# Mutating a nanobody against a HEPN domain protein

The target is a HEPN domain-containing protein from Hyphomicrobiales, and the sequence may be just one domain of it.

Target sequence: MDLVLNQLRCEETALTRSGPSKPSDARHGANRLIIARGFLESAKLQISSAQAGTLGNPIAATVVNAAIAYTDALTATFANKINQNDHAAVIKTLRDALGNRLPKSQETRLTRILGNKDLAQYGGRFMLLSDAESLFEQLKEYAEWVENEMIRR

The binder is a 123-residue nanobody, numbered sequentially rather than by an antibody scheme.

Starting binder: QVQLQESGGGLVQPGGSLRLSCAASGDISTVLSVGWYRQAPGHQRELVAVKRYVGSPKYTESVKGRFTISRDNARKMVYLQMNSLKPEDTAVYYCNALILLAGSYYGDTEDYWGQGTQVTVSS

Folding the sequences together gives this model.
């Protein structure tokens, strides 16, 4: 294979890896921001409508999904990185994308929120409404920080 | 394309109140912040109030406690309630929106501005 063909293949590979290559990559950050806000508003509505004895599990699951979507919006926007729905990879992807810009407090907050994913969705234990409300307060702090980072750039 | 249109300005006596409205058209689903700026003759345009999607609004010091920014996402409206107006609040008031541009890897943003509405505070 001649040198020119090898060079073109390397350039094509780099362009495919680094560029928007797919329309979903180019709009992924914006789409995830819209989705994140949707989850946040849904959790807020669930809480405002809750009666005594309402299970926290569905609310907490909504909060977790919001946090994931907010993180994806940020990492896609800053570093063109796409998470494949693995919440452990979400934290690593955020760390890799932001480096020293990621406050320890926000990493800890995200870790706490995501640590409730399996319990909220798949665990056999009931979650109190008050526990879900506490997670929602953490989500609001995290969401505010994400939104500010998008402005700052 | 986003377009912003202000309304609600006018002449008011000191101590009075006005409510400015800003109607947005176009795709505002990725708005990062909305705000109000003002410019008096011979002065630079200055920030009055800004609100992000989440979090508390921020105000310039001279209007804290007197002005309140709010938004109605369903109606695509941004408001500025101005109470206890003073002659030094006389200015053209501009609505602003900062939009995250879709299709940008690095979060390119663009400011959109309305045409402005005059507020005059005099006896």
């Amino acid at each position: 294979m001649d040198l020119v063909l090898n060079q073109l293949r390397c350039e094509e590979t780099a362009l495919t890896r680094s560029g928007p290559s797919k329309p979903s990559d180019a709009r992924h950050g914006a789409n995830r921001l819209i989705i994140a806000r949707g989850f946040l508003e849904s959790a807020k509505l669930q809480i405002s409508s809750a009666q005594a004895g309402t299970l926290g599990n569905p609310i907490a699951a909504t909060v977790v999904n919001a946090a994931i979507a907010y993180t994806d919006a940020l990492t896609a926007t800053f570093a063109n990185k796409i998470n494949q729905n693995d919440h452990a990879a979400v934290i690593k992807t955020l760390r890799d994308a932001l480096g020293n810009r990621l406050p320890k407090s926000q990493e800890t907050r995200l870790t706490r929120i995501l640590g409730n994913k399996d319990l909220a969705q798949y665990g056999g234990r009931f979650m109190l409404l008050s526990d879900a409300e506490s997670l929602f307060e953490q989500l609001k702090e995290y969401a505010e920080w994400v939104e500010n980072e998008m402005i700052r750039r | 394309q986003v377009q912003l249109q202000e309304s609600g300005g006018g002449l008011v006596q000191p101590g009075g109140s006005l409510r400015l409205s800003c109607a947005a058209s176009g795709d505002i689903s990725t708005v990062l912040s909305v705000g109000w700026y003002r410019q008096a003759p011979g002065h630079q345009r200055e920030l009055v109030a800004v609100k992000r999607y989440v979090g508390s609004p921020k105000y310039t010091e001279s209007v804290k406690g007197r002005f309140t920014i709010s938004r109605d996402n369903a109606r695509k409206m941004v408001y500025l309630q101005m109470n206890s107006l003073k002659p030094e609040d006389t200015a053209v008031y501009y609505c602003n929106a900062l939009i995250l541009l879709a299709g940008s890897y690095y979060g390119d943003t663009e400011d959109y501005w309305g045409q402005g509405t005059q507020v005059t505070v005099s006896s």

The site is mostly helical, spanning target residues from A26 to E41 and from K140 to I151, along with loop residue R153. All structures and binding effects here come from computation, not experiment. Each design is compared with the working design, the best one so far.

## D108E and T109V

Do D108E and T109V strengthen binding to the target?

Result: No, predicted binding gets much weaker. Both CDR3 residues originally just graze the target, D108 at R153 and T109 at M150 and R153. The variant cannot be placed reliably, and such faint contacts do not explain the loss.

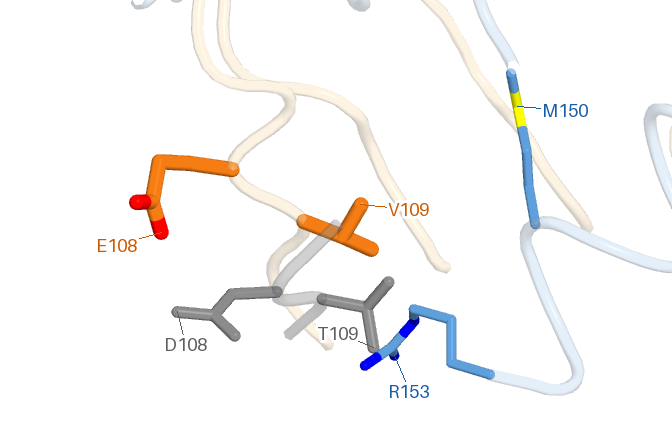
D108E and T109V are overlaid on the earlier pose near target M150 and R153, with old side chains gray, new ones orange and target residues blue. The close-ups each come from a single predicted structure, whose polar contacts are dashed; the text counts only contacts that most of the models share.

## L32V and Y53N

Where does L32V with Y53N belong: stronger binder, weaker binder or no change?

Result: A much weaker binder, by prediction. L32 in CDR1 rests against target M150 and I151, while Y53 in CDR2 lies against target R37 and hydrogen-bonds to E41. No dependable pose emerges. The shorter replacements may fail to reach these partners.

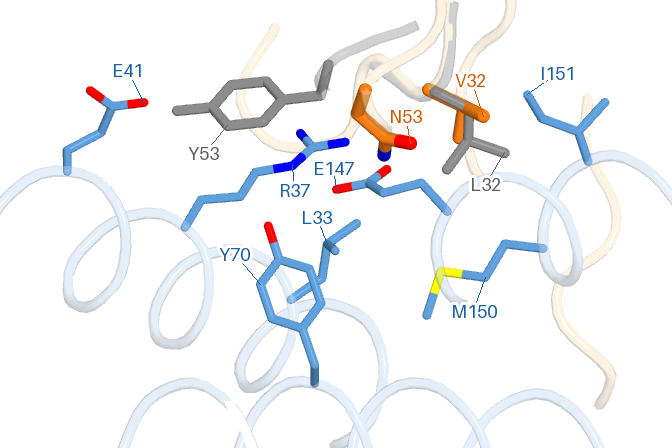
L32V and Y53N are overlaid on the earlier pose near target R37, E41, M150 and I151.

## Y105M, G107S and T109V

What are Y105M, G107S and T109V likely to do to binding?

Result: Likely diminish it. In CDR3, Y105 leans on target P20 and N80, the G107 backbone hydrogen-bonds to target R153, and T109 is peripheral. The variant's placement is uncertain. Glycine allows backbone shapes that serine resists, which could matter, though none of the mutations is isolated.

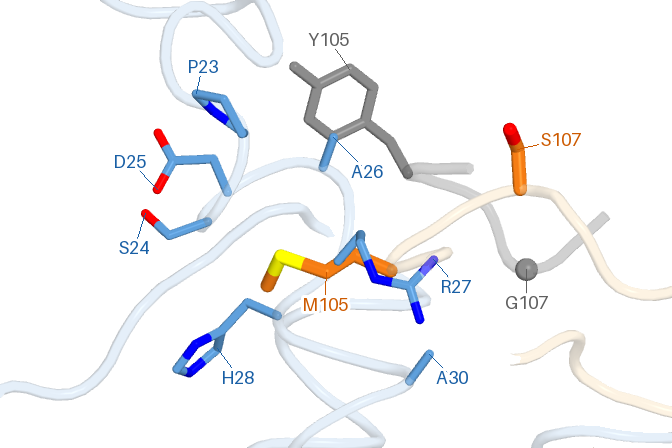
Y105M and G107S are overlaid on the earlier pose near target D25, A26 and R27.

## L32Y, Y53D and S56T

Do L32Y, Y53D and S56T make the binder stick better?

Result: No, they are predicted to make binding far worse. The model finds no convincing pose. Tyrosine may crowd the spot L32 fills beside target M150 and I151, while aspartate removes the Y53 ring and could bring negative charge toward target E41. S56 in CDR2 only brushes target E144 beforehand.

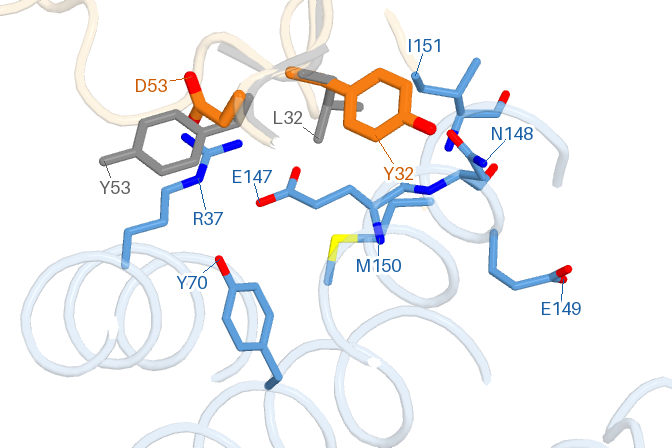
L32Y and Y53D are overlaid on the earlier pose near target R37, E147, M150 and I151.

## R52P and S56P

Is the R52P, S56P variant worth pursuing for binding?

Result: Not for binding, which is predicted to stay about the same. R52 in CDR2 hydrogen-bonds to target N148 and presses against N148 and I151; proline only skims them. Position 56 still brushes target E144. Binder Y53 loses its bond to target E41, but Y53 and V54 both settle against target E147, perhaps compensating. The starting binder remains the working design.

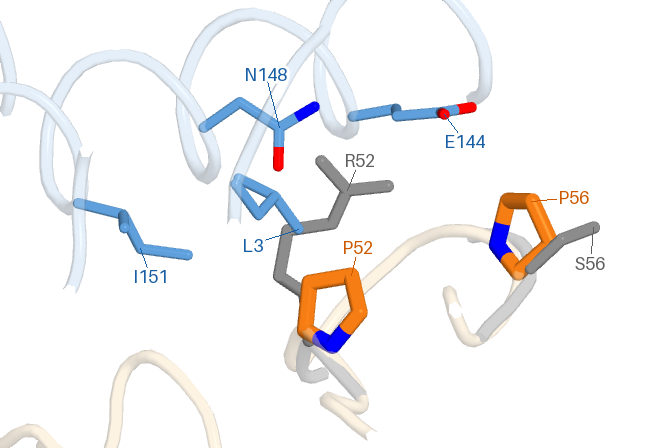
R52P and S56P appear near target E144, N148 and I151, with the old binder overlaid on the new pose.

## Y53D and Y106M

Do Y53D and Y106M strengthen binding?

Result: No, computed binding drops sharply. No reliable pose is found. Y106 in CDR3 has only glancing contact with target T77 and R153, so losing the Y53 ring beside target R37 and E41 is the likelier cause.

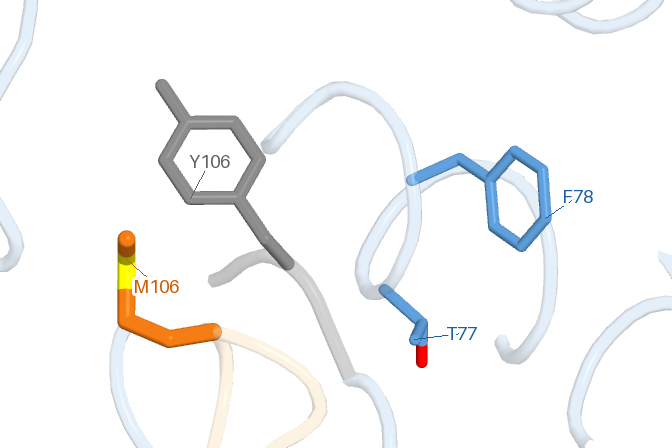
Y106M is overlaid on the earlier pose near target T77 and F78.

## S29I and G103R

Is S29I with G103R a stronger binder, a weaker binder or no change?

Result: A far weaker binder in the model. S29 in CDR1 sits against target I34 and hydrogen-bonds to R37 through its backbone. G103 in CDR3 grazes target A26 and R27. The variant has no trustworthy pose. Both spots may lack room, and arginine could also repel target R27.

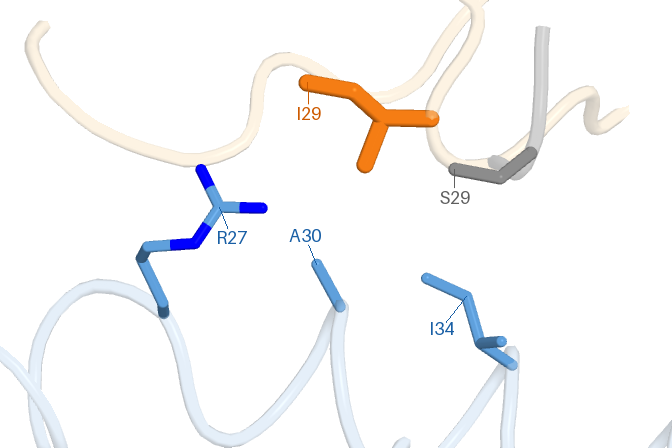
S29I is overlaid on the earlier pose near target R27, A30 and I34.

## V54I and Y105P

What are V54I and Y105P likely to do to binding?

Result: Likely enhance it. I54 in CDR2 keeps valine's contacts with target A143 and E144, and binder Y53 now also meets target E147. P105 gives up tyrosine's packing on target P20 and N80, only brushing A26, A76, T77 and N80. Isoleucine may fit more snugly, or proline may stiffen CDR3 usefully. This becomes the working design.

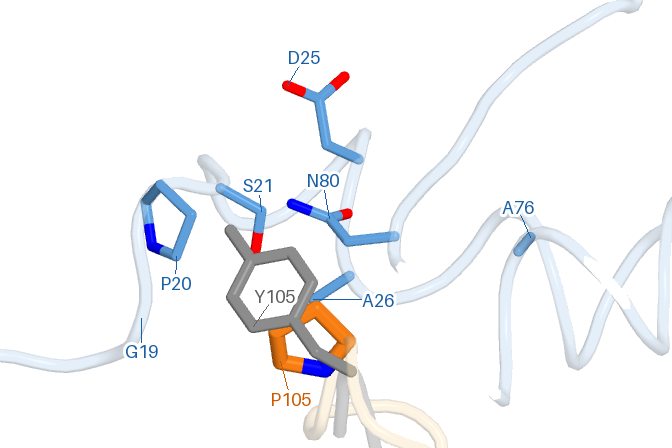
Y105P is shown near target P20, A26, A76 and N80.

## V31A and A102R

Do V31A and A102R make the binder stick better?

Result: Yes, they improve predicted binding. Position 31 in CDR1 keeps its backbone hydrogen bond to target R37. In CDR3, A102 only skims target A26, R27 and A30, whereas R102 lies along A30 and I34 and hydrogen-bonds to target N31. Arginine's long stem and polar tip plausibly suit this mixed surface.

The pose also shifts: binder I54 reaches target K140 and E147, and binder Y106 loses a backbone bond to target R153. Both mutations join the working design.

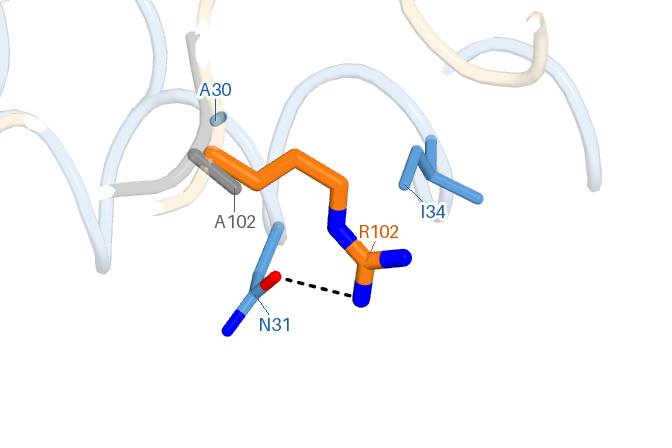
A102R appears near target A30, N31 and I34, with the old binder overlaid on the new pose.

## R52L and Y106R

Is the R52L, Y106R variant worth pursuing for binding?

Result: No, it is expected to bind worse. In the working design, R52 forms a salt bridge with target E144 and a hydrogen bond to N148. Leucine nestles against target E147, N148 and I151 but can make neither bond, a plausible cost. R106 trades tyrosine's packing on target K22 and P23 for faint contact with A26, T77 and R153. Binder R102 also slips off target I34.

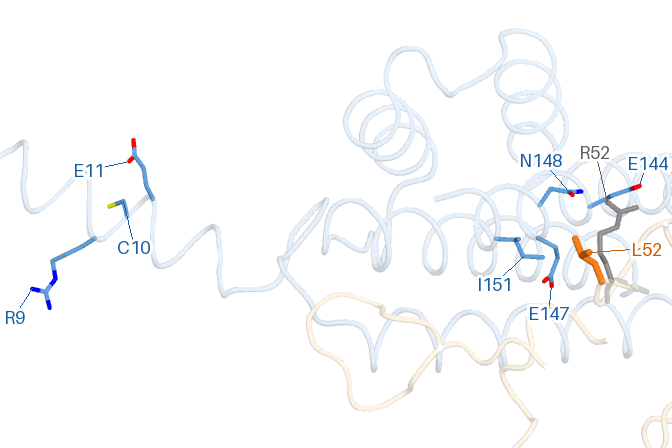
R52L is shown near target E144, E147, N148 and I151.

## N96P, G103V and S104L

Do N96P, G103V and S104L strengthen binding?

Result: No, modelled binding gets much weaker. N96 hydrogen-bonds to target R9, which proline's side chain cannot do, while G103 and S104 lie lightly near target R27. The variant cannot be placed reliably. Proline and the added bulk may distort CDR3.

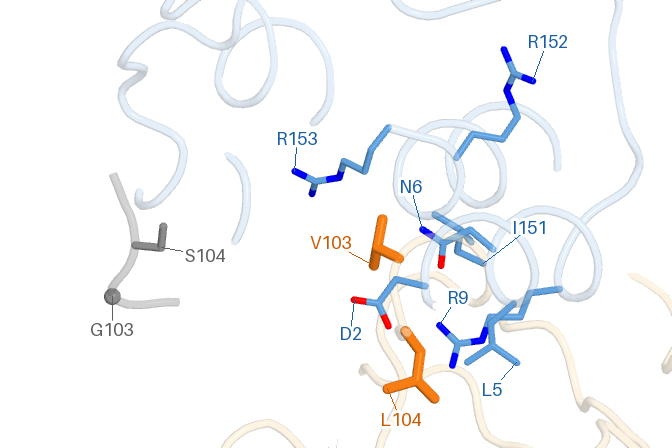
G103V and S104L are overlaid on the earlier pose, with target R9, I151, R152 and R153 drawn.

## R52L and G103D

Which bin fits R52L with G103D: stronger binder, weaker binder or no change?

Result: Weaker binder, by a large predicted margin. No dependable pose emerges. Leucine again removes the polar links to target E144 and N148. Aspartate might seem a match for target R27, but position 103 may need glycine's flexibility more than a charge.

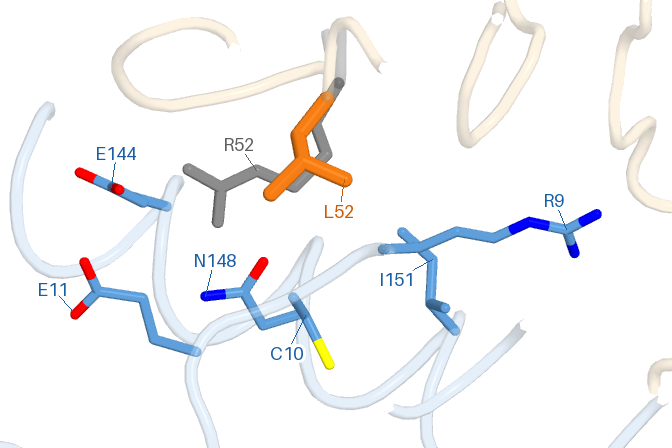
R52L is overlaid on the earlier pose near target E144, N148 and I151.

## S29D, Y53V and D111Y

What are S29D, Y53V and D111Y likely to do to binding?

Result: Likely diminish it greatly. The variant's placement is uncertain. Aspartate puts a charge beside nonpolar target I34, valine lacks the reach of Y53 toward target R37, E41 and E147, and tyrosine cannot keep the salt bridge from D111 in CDR3 to target R9. Any of these could contribute.

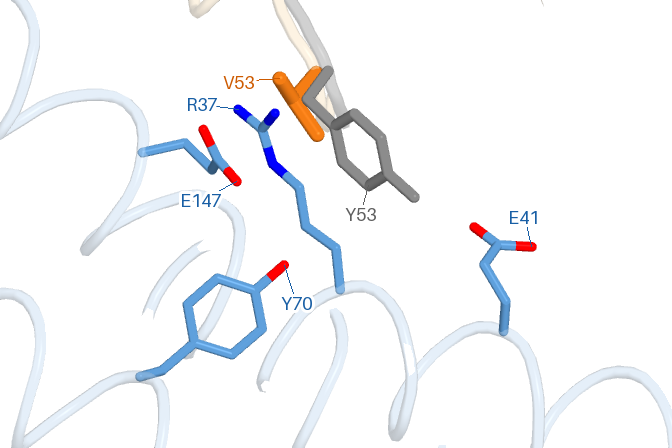
Y53V is overlaid on the earlier pose near target R37, E41, Y70 and E147.

## R52N and Y53M

Do R52N and Y53M make the binder stick better?

Result: No, predicted binding is far worse. The model finds no convincing pose. Asparagine lacks the charge that pairs R52 with target E144. Methionine is sizeable but has neither ring nor hydroxyl, suggesting that bulk alone cannot replace Y53 beside target R37 and E41.

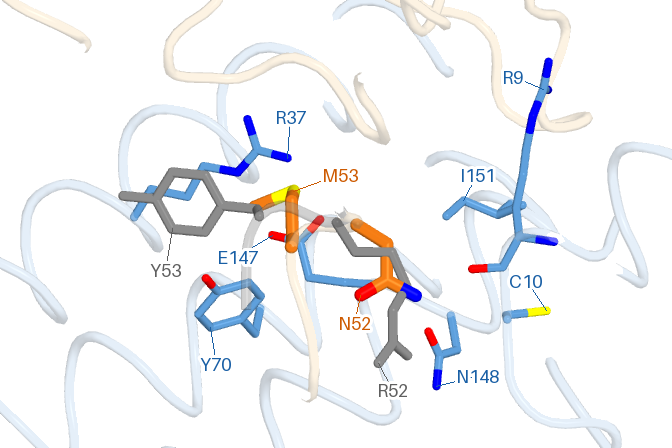
R52N and Y53M are overlaid on the earlier pose near target R37, E147, N148 and I151.

## S33L, L98F and Y106R

Is the S33L, L98F, Y106R variant worth pursuing for binding?

Result: Yes, it is predicted to bind better. In CDR1, S33 only grazes target R9 and I151, whereas leucine packs against I151. F98 in CDR3 keeps leucine's contact with I151 but loses target R9. R106 leaves target K22 and P23 and bonds to R153 through its backbone. Binder P105 meets target R27, though framework R71 comes near the like-charged target R37.

Fuller hydrophobic cover of I151 may explain the gain. Y106R also appears in a weaker design, so its own effect is unclear. All three mutations enter the working design.

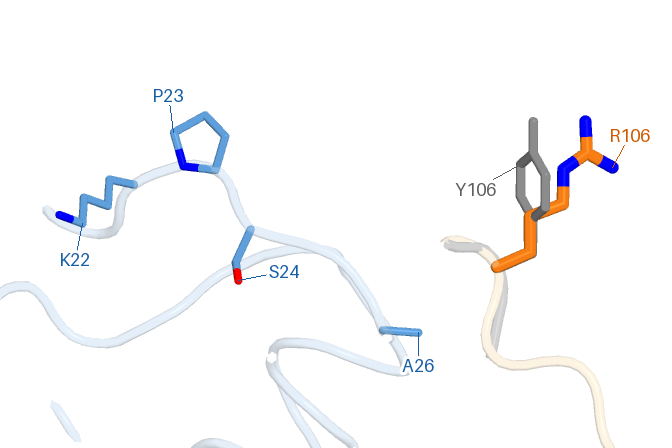
Y106R is shown near target K22, P23, S24 and A26.

## R52P and G107Y

Do R52P and G107Y strengthen binding?

Result: No, computed binding gets much weaker. No reliable pose is found. Proline removes the R52 bonds to target E144 and N148, and tyrosine may disrupt the G107 backbone bond to target R153. R52P is tolerated earlier alongside S56P, which casts suspicion on G107Y, but R52 has since gained its salt bridge.

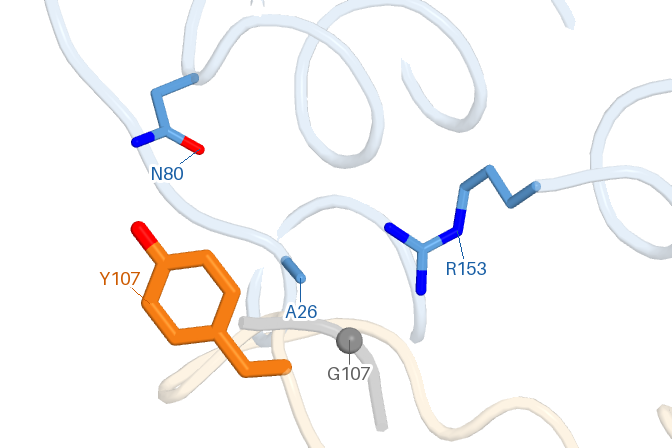
G107Y is overlaid on the earlier pose near target A26, N80 and R153.

## What this target wants from a binder

The best design carries V31A, S33L, V54I, L98F, A102R, Y105P and Y106R. Its predicted binding is far better than the starting binder's, and its interface is modelled with confidence.

Final binder: QVQLQESGGGLVQPGGSLRLSCAASGDISTALLVGWYRQAPGHQRELVAVKRYIGSPKYTESVKGRFTISRDNARKMVYLQMNSLKPEDTAVYYCNAFILLRGSPRGDTEDYWGQGTQVTVSS

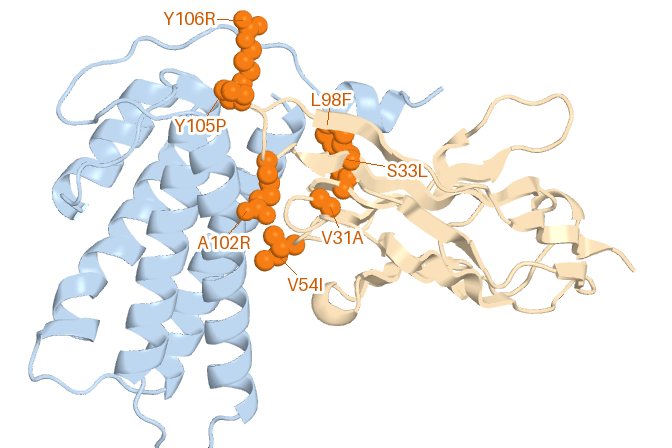
The final complex shows the target in pale blue, the binder in pale orange and the mutated side chains as orange spheres.

The predictions favor hydrophobic side chains around target M150 and I151, supplied by binder L32, L33 and F98, and isoleucine at binder position 54 against target L40, K140, A143 and E144. They favor tyrosine at 53, spanning target R37, E41 and E147. Long, polar-tipped arginines suit position 52, facing target E144 and N148, and position 102, facing target N31 and I34.

Backbone hydrogen bonds complete the modelled interface: binder S29 and A31 to target R37, P105 to target A26, and R106 and G107 to target R153.

The predictions argue against replacing Y53, L32, S29, G103 or G107, since every design that does so fares worse, and against giving up the R52 salt bridge once it forms. Because mutations always come in groups, these preferences are inferences rather than isolated effects.